Student: The target is an SRPBCC family protein, with this sequence: MVEARSDVILPVSPEAAFAAVSDLDHADWLPAVRGVRHIGGPSGGVGARYEVEAGFVGRHLRGVLVCRELSPPRRLVMVLEEGLDLTITVDVAAAGGGCSVEIAARYSVGSGPLAGAVERASQGAARRETARACEQLAGRFGRKVNQQRPA

The starting minibinder is: SFEDEKKQLEEYKKKLKSIKSKEAKFYFQFMLFTMADVLEEREEVEDEEEEEELAEDYEEFSEVVELILANA

All structures and effects here come from computation, not from experiment. What happens with F61W and V64I in the binder?

Tutor: The pair is predicted to be damaging, so the starting design stays. Both sit in binder helix 3. Trp61 rests on target Ala121 as Phe61 does, but Ile64 keeps only Ala117 of the two target residues under Val64, losing Val118. Larger side chains may fit this helical surface less well.

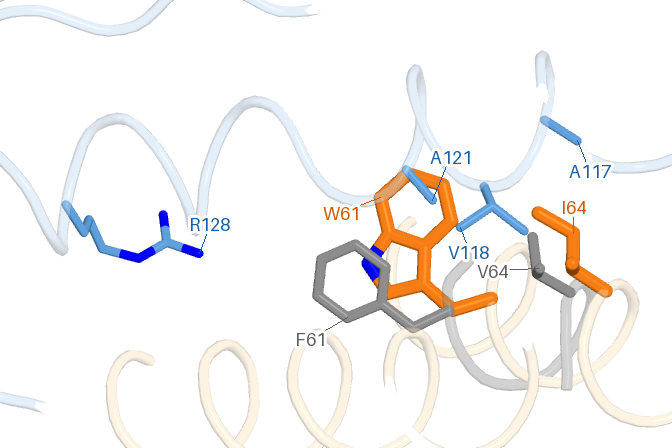
V64I and F61W near target Ala117, Val118 and Ala121, with old side chains gray, new ones orange and target residues blue. Only one of the repeated predictions is pictured each time, with dashes for its possible hydrogen bonds; the text goes by what most predictions agree on, which may be fewer bonds.

Student: What about F26I with V64R?

Tutor: This candidate is predicted to be severely damaging. Originally, Phe26 in binder helix 2 lies against target Leu84 and Val109, and Val64 against target Ala117 and Val118. No reliable complex emerges afterward, so I can only infer that a smaller residue at 26, or a charge at 64, suits these nonpolar patches poorly.

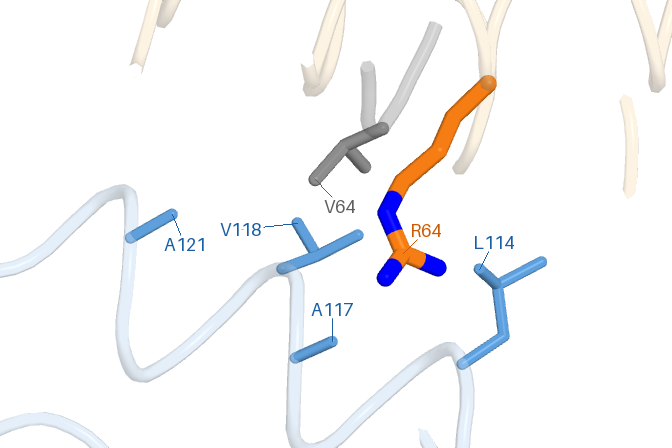
V64R beside target Leu114, Ala117, Val118 and Ala121.

Student: And E60M with I68R?

Tutor: Severe damage is predicted again, and the binder cannot be placed with confidence. Beforehand, Glu60 only grazes target Ala121, while Ile68 covers target Leu114. Putting a charge against that leucine is a plausible cause, though neither substitution is tested alone.

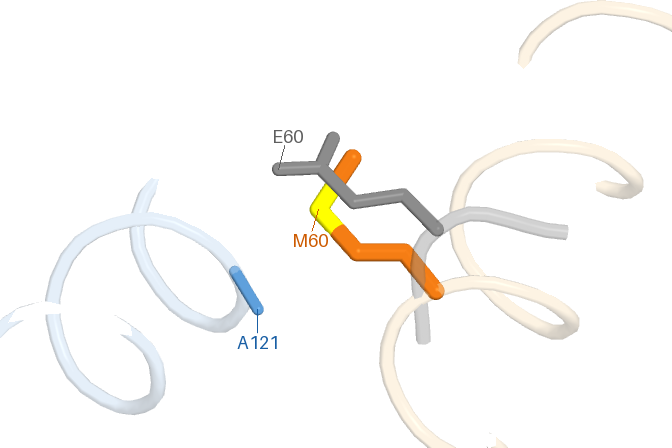
E60M beside target Ala121.

Student: How do F26R, M31A and I68L fare?

Tutor: Together they are predicted to be highly damaging, leaving no trustworthy arrangement to inspect. All three replace hydrophobic contacts: Phe26 with target Leu84 and Val109, Met31 with target Val118, and Ile68 with target Leu114. Adding a charge while trimming methionine may remove too much nonpolar surface.

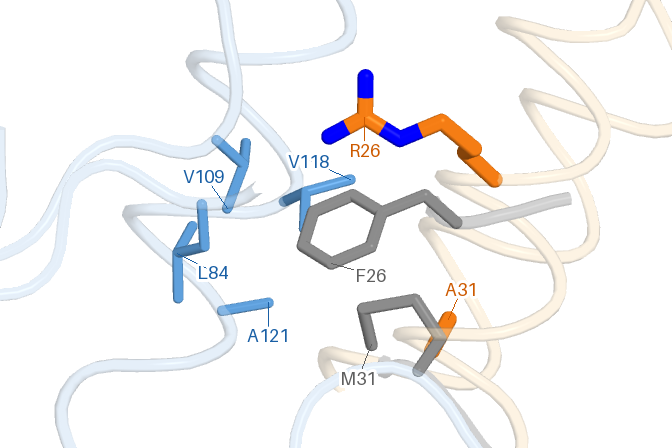
F26R and M31A near target Leu84, Val109 and Val118.

Student: What do F26W and T34L do?

Tutor: They are predicted to be strongly advantageous, and both carry forward. Trp26 retains target Leu84 and Val109 as partners, offering them a broader ring. Further along helix 2, Thr34 merely brushes target Ser122 and Ala125, whereas Leu34 settles against Ser122. Both could bury more surface, but their contributions cannot be separated.

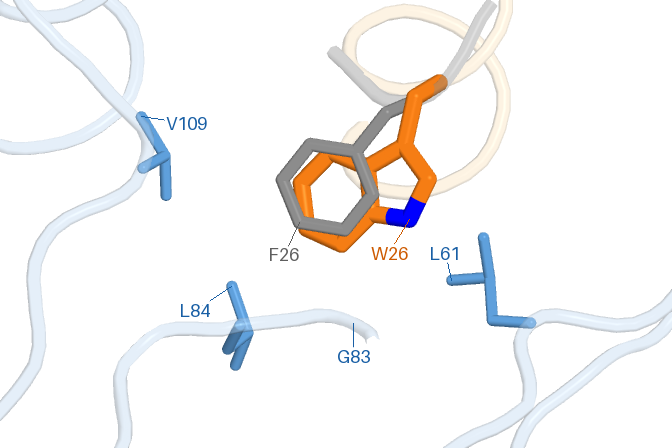
F26W near target Leu61, Leu84 and Val109.

Student: Building on that, what about Q29M and F30Y?

Tutor: The pair is predicted to be tolerated, with no real gain, so it is not kept. Binder residue 29 stays peripheral, skimming target Arg59. Phe30 meets target Val118 and Ser122, while Tyr30 keeps only Val118. The added hydroxyl appears to find no useful partner.

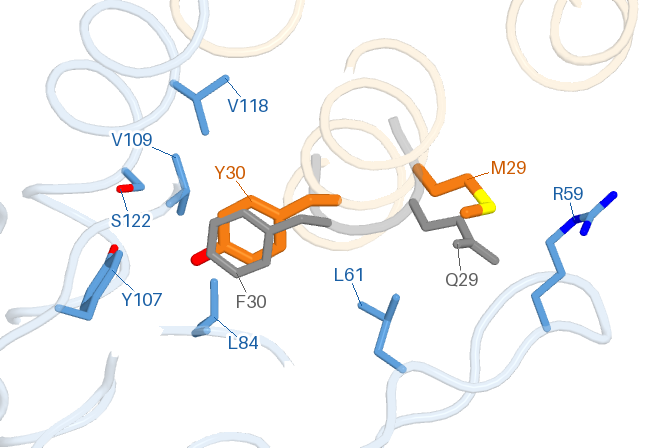
F30Y and Q29M near target Arg59, Val118 and Ser122.

Student: And F30W alone?

Tutor: That substitution is predicted to be damaging. Trp30 keeps target Val118 and trades Ser122 for Leu84 and Val109. However, binder Trp26 loses those same two residues, and binder Leu34 loses target Ser122. The larger ring seems to gain contacts by displacing its neighbours.

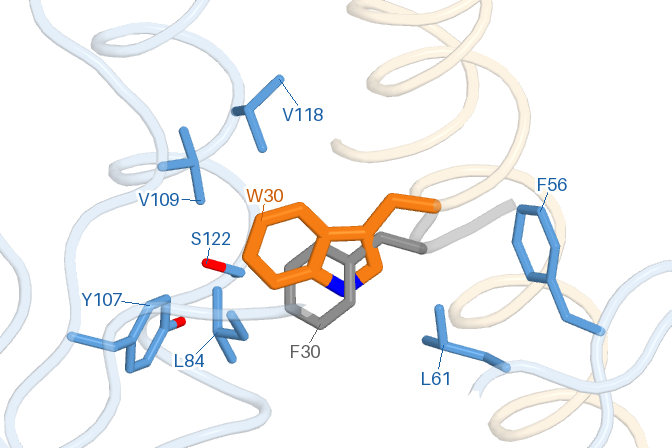
F30W among target Leu84, Val109, Val118 and Ser122.

Student: What comes of Y27W, E60Q and F61Q?

Tutor: This combination is predicted to be advantageous and becomes the best design so far. Like the tyrosine, Trp27 hydrogen-bonds to the backbone of target Val109 and nestles among Val109, Leu114, Ala115 and Val118. Both glutamines stay against target Ala121, and Gln61 adds a hydrogen bond to its backbone, though binder Leu67 loses its packing against target Leu114. The new bond or the larger ring may explain the gain.

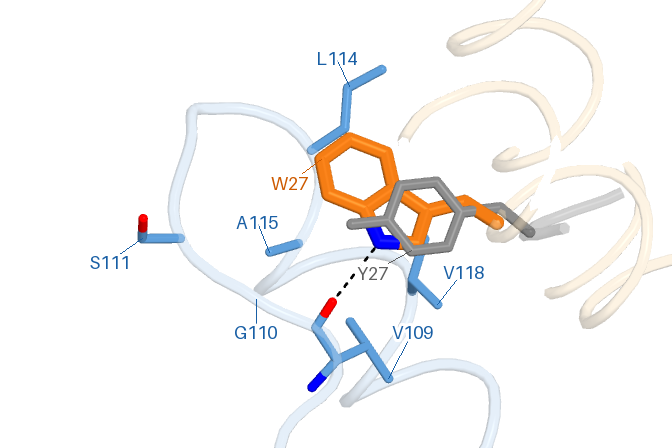
Y27W among target Val109, Leu114, Ala115 and Val118.

Student: How about D37R and I68L?

Tutor: They are predicted to be damaging. Asp37 hardly reaches target Arg132. Arg37 contacts target Ala32 and forms a salt bridge with Glu129, but also approaches the target's Arg34 and Arg132, where repulsion may outweigh that bridge. Leu68 preserves the contact with target Leu114, which binder Leu67 regains, while binder Phe33 loses target Gly55.

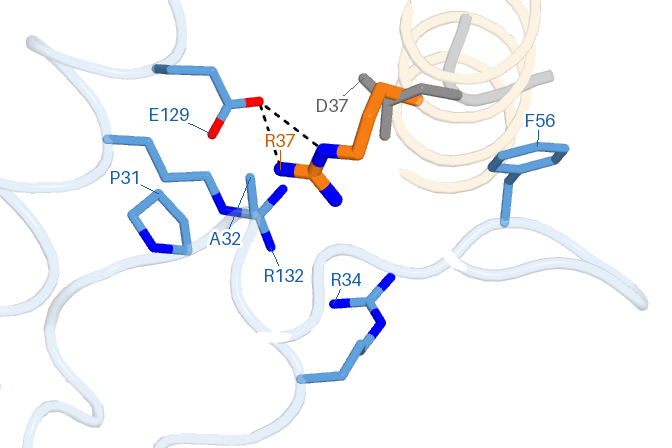
D37R near target Ala32, Arg34, Glu129 and Arg132.

Student: What is the effect of V64A with L67W?

Tutor: It is predicted to be very damaging. Trp67 turns a faint touch on target Leu114 into packing against Pro113 and Leu114. Yet shrinking Val64 gives up target Val118, and binder Phe30 loses target Val118 and Ser122. New contacts here and at binder Trp27 and Leu34 apparently cannot replace that central packing.

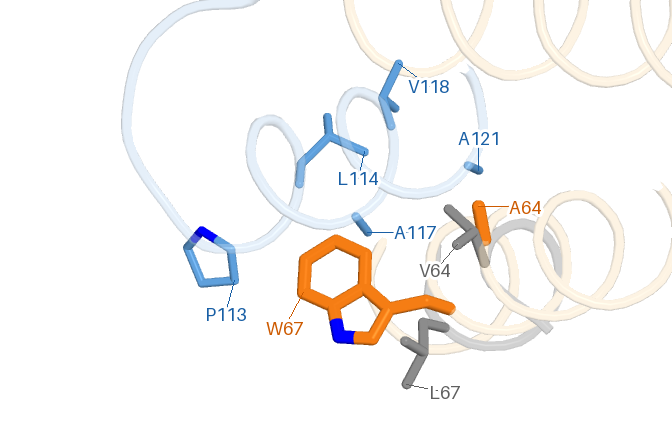
V64A and L67W along target Pro113, Leu114, Ala117 and Val118.

Student: And F30I with Q61M?

Tutor: This candidate is predicted to be damaging. Phe30 contacts target Val109, Val118 and Ser122, whereas the shorter, branched Ile30 reaches only target Leu61. Met61 stays on target Ala121 but cannot reproduce glutamine's hydrogen bond. Either loss could matter.

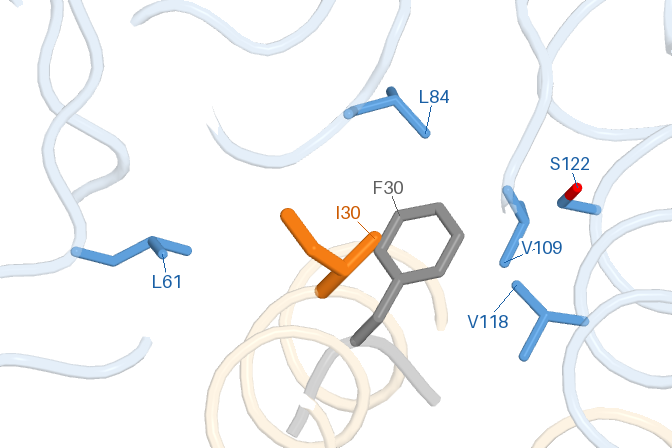
F30I near target Leu61, Val109, Val118 and Ser122.

Student: What about F33S and V38N?

Tutor: These are predicted to be advantageous, and both are kept. Phe33 lies against target Ala54, Gly55 and Leu61, while Ser33 only skims target Gly58, Arg59 and His60. Binder residue 38 scarcely meets target Arg128 in either form. The contacts do not explain the gain, although removing the ring might give the target's loop room.

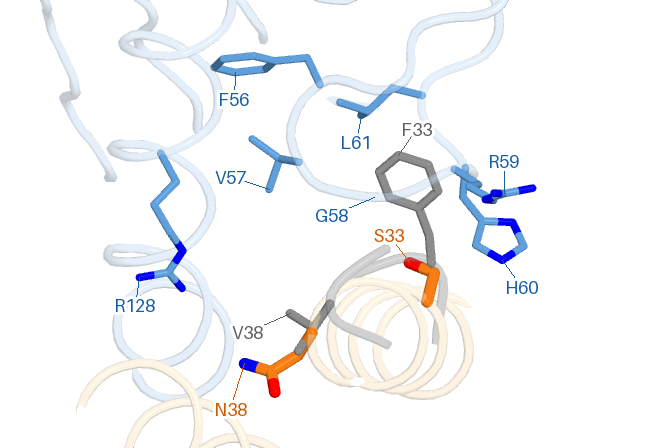
F33S and V38N near target Gly58, Arg59, His60 and Arg128.

Student: What does E41D do?

Tutor: It is predicted to be tolerated, making little difference, and is not adopted. Glu41 forms salt bridges with target Arg128 and Arg132, and the shorter aspartate reaches only Arg132. The second bridge seems to add little, as is common for charge pairs exposed to water.

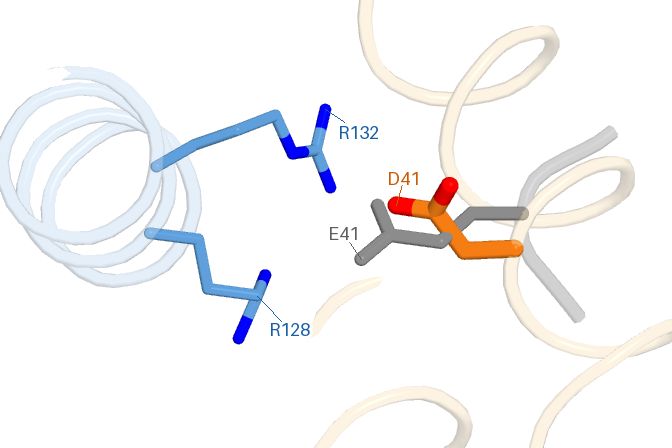
E41D beside target Arg128 and Arg132.

Student: And L34K together with E41V?

Tutor: The prediction is neutral: the pair is tolerated, and the best design so far stands. Lys34 exchanges leucine's contacts with target Val57 and Ser122 for a salt bridge to target Glu129. Val41 gives up both arginine bridges, and binder Phe30 picks up target Tyr107. Gains and losses may roughly cancel.

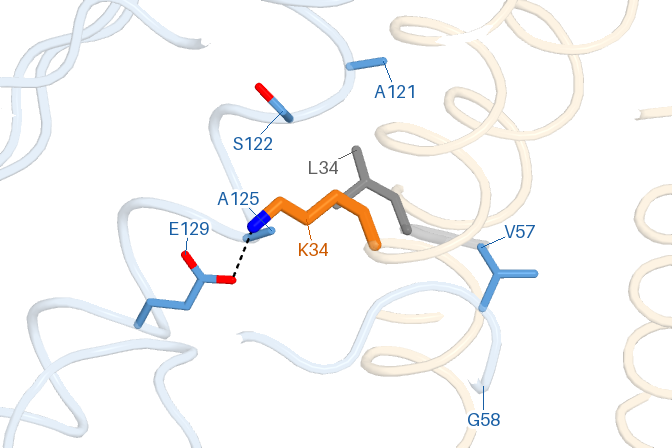
L34K near target Val57, Ser122 and Glu129.

Student: How does F30M fare?

Tutor: On its own it is predicted to be advantageous, so it carries forward. Met30 retains target Val57 and Val118, loses Ser122, and adds Arg59 and Val109. Binder Trp26 now reaches target Arg59 too, and binder Ser33 rests on target Gly58, hydrogen-bonding to its backbone. A flexible, unbranched side chain probably lets this region fit together more closely.

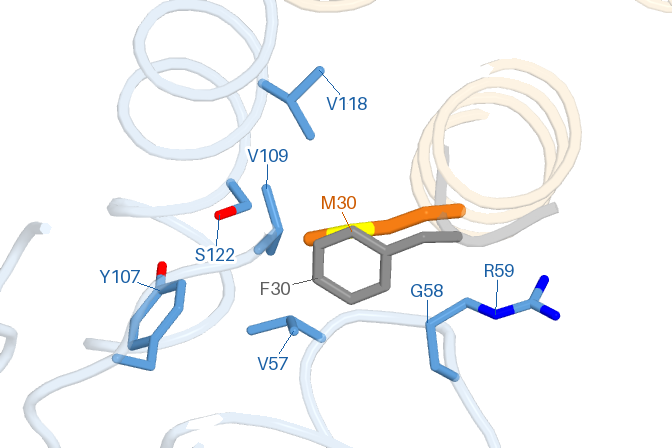
F30M among target Val57, Gly58, Arg59, Val109 and Val118.

Student: What happens with W26R, M30V and E53L?

Tutor: The trio is predicted to be severely damaging. Arg26 replaces packing against target Arg59 and Val109 with a like charge beside Arg59. Val30 keeps only that arginine among methionine's four partners, and Leu53 loses the salt bridge from Glu53 to target Arg127. Binder Trp27 also loses its hydrogen bond, and binder Met31 its contact with target Ala121. A bridge gained between binder Glu41 and target Arg128 evidently cannot compensate.

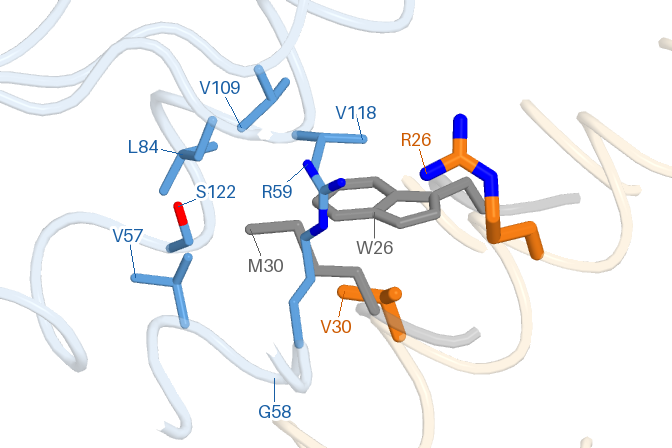
M30V and W26R near target Val57, Arg59, Val109 and Val118.

Student: What about W26F, W27L and Q61M?

Tutor: Together they are predicted to be damaging. All three keep their packing partners, but Leu27 and Met61 cannot make the hydrogen bonds to the backbone of target Val109 and Ala121. Binder Ile68 also loses target Leu114, while binder Glu41 gains a bridge to target Arg128. This suggests that nonpolar contact alone does not replace those bonds, though reduced ring area may contribute.

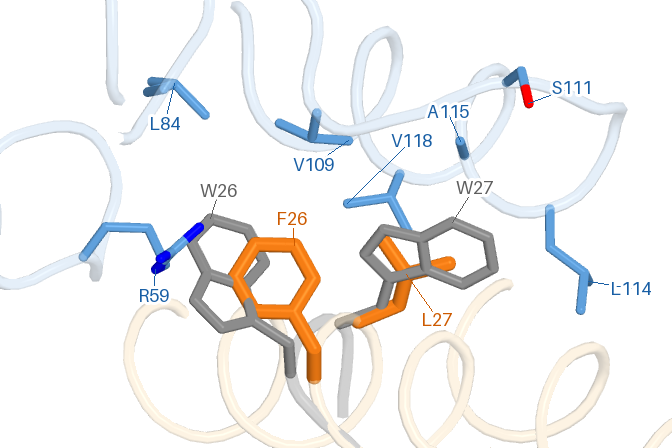
W27L and W26F near target Arg59, Val109, Leu114 and Val118.

Student: And L34K, E53D and V64A?

Tutor: This candidate is predicted to be highly damaging, with no dependable structure for the complex. Beforehand, Leu34 contacts target Val57, Gly58 and Ser122, Glu53 pairs with target Arg127, and Val64 covers target Ala117, Val118 and Ala121. L34K is tolerated in an earlier combination, while both candidates containing V64A fare very poorly. That casts suspicion on V64A without isolating it.

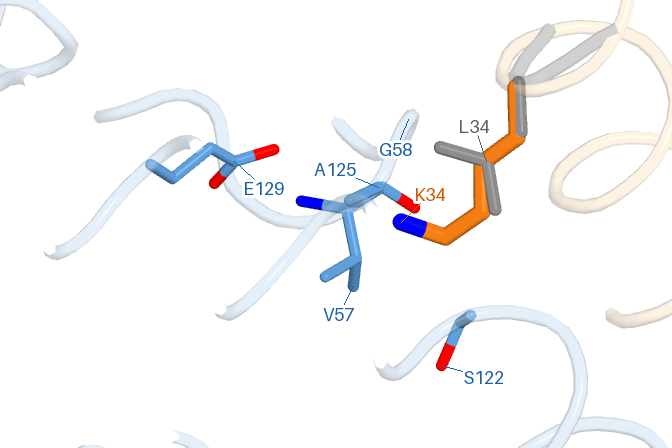
L34K, with the variant laid onto the earlier design's pose, near target Val57, Gly58, Ser122 and Glu129.

Student: Which design is best overall?

Tutor: The one carrying F26W, Y27W, F30M, F33S, T34L, V38N, E60Q and F61Q. It is predicted to be far better than the start, with a confidently modelled interface. Its sequence is: SFEDEKKQLEEYKKKLKSIKSKEAKWWFQMMLSLMADNLEEREEVEDEEEEEELAEDYEQQSEVVELILANA

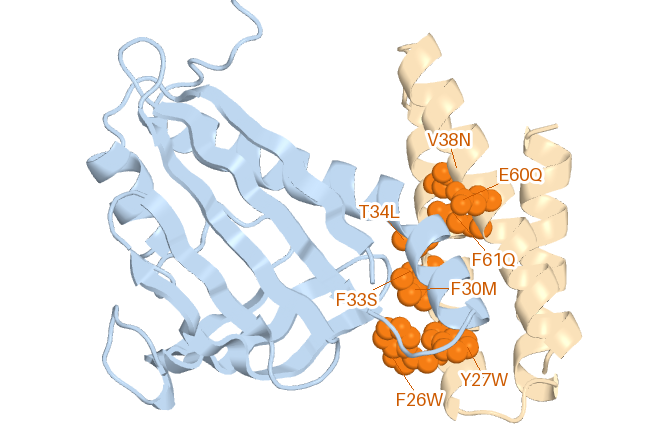
The whole final complex, with the target pale blue, the binder pale orange and side chains that differ from the start as orange spheres.

Student: So what does this target want from a binder?

Tutor: The predictions favor hydrophobic coverage of target Val109 and the helix face from Leu114 to Ser122, supported by hydrogen bonds to the target backbone. On binder helix 2, that means tryptophans at 26 and 27, flexible methionines at 30 and 31, leucine at 34, and a small polar serine at 33 beside target Gly58. On helix 3, they favor glutamine at 61 bonding to target Ala121, with valine at 64 and isoleucine at 68 for packing. Binder Glu53 and Asp57 complement target Arg127 and Arg128, while binder residue 41 seems forgiving.

They disfavor tryptophan at binder position 30, and candidates with short branched residues there, arginine at 26, 37, 64 or 68, alanine at 64, or no hydrogen-bonding side chain at 27 and 61. Most of these preferences come from combined substitutions, so the evidence is clearest for methionine over phenylalanine or tryptophan at 30.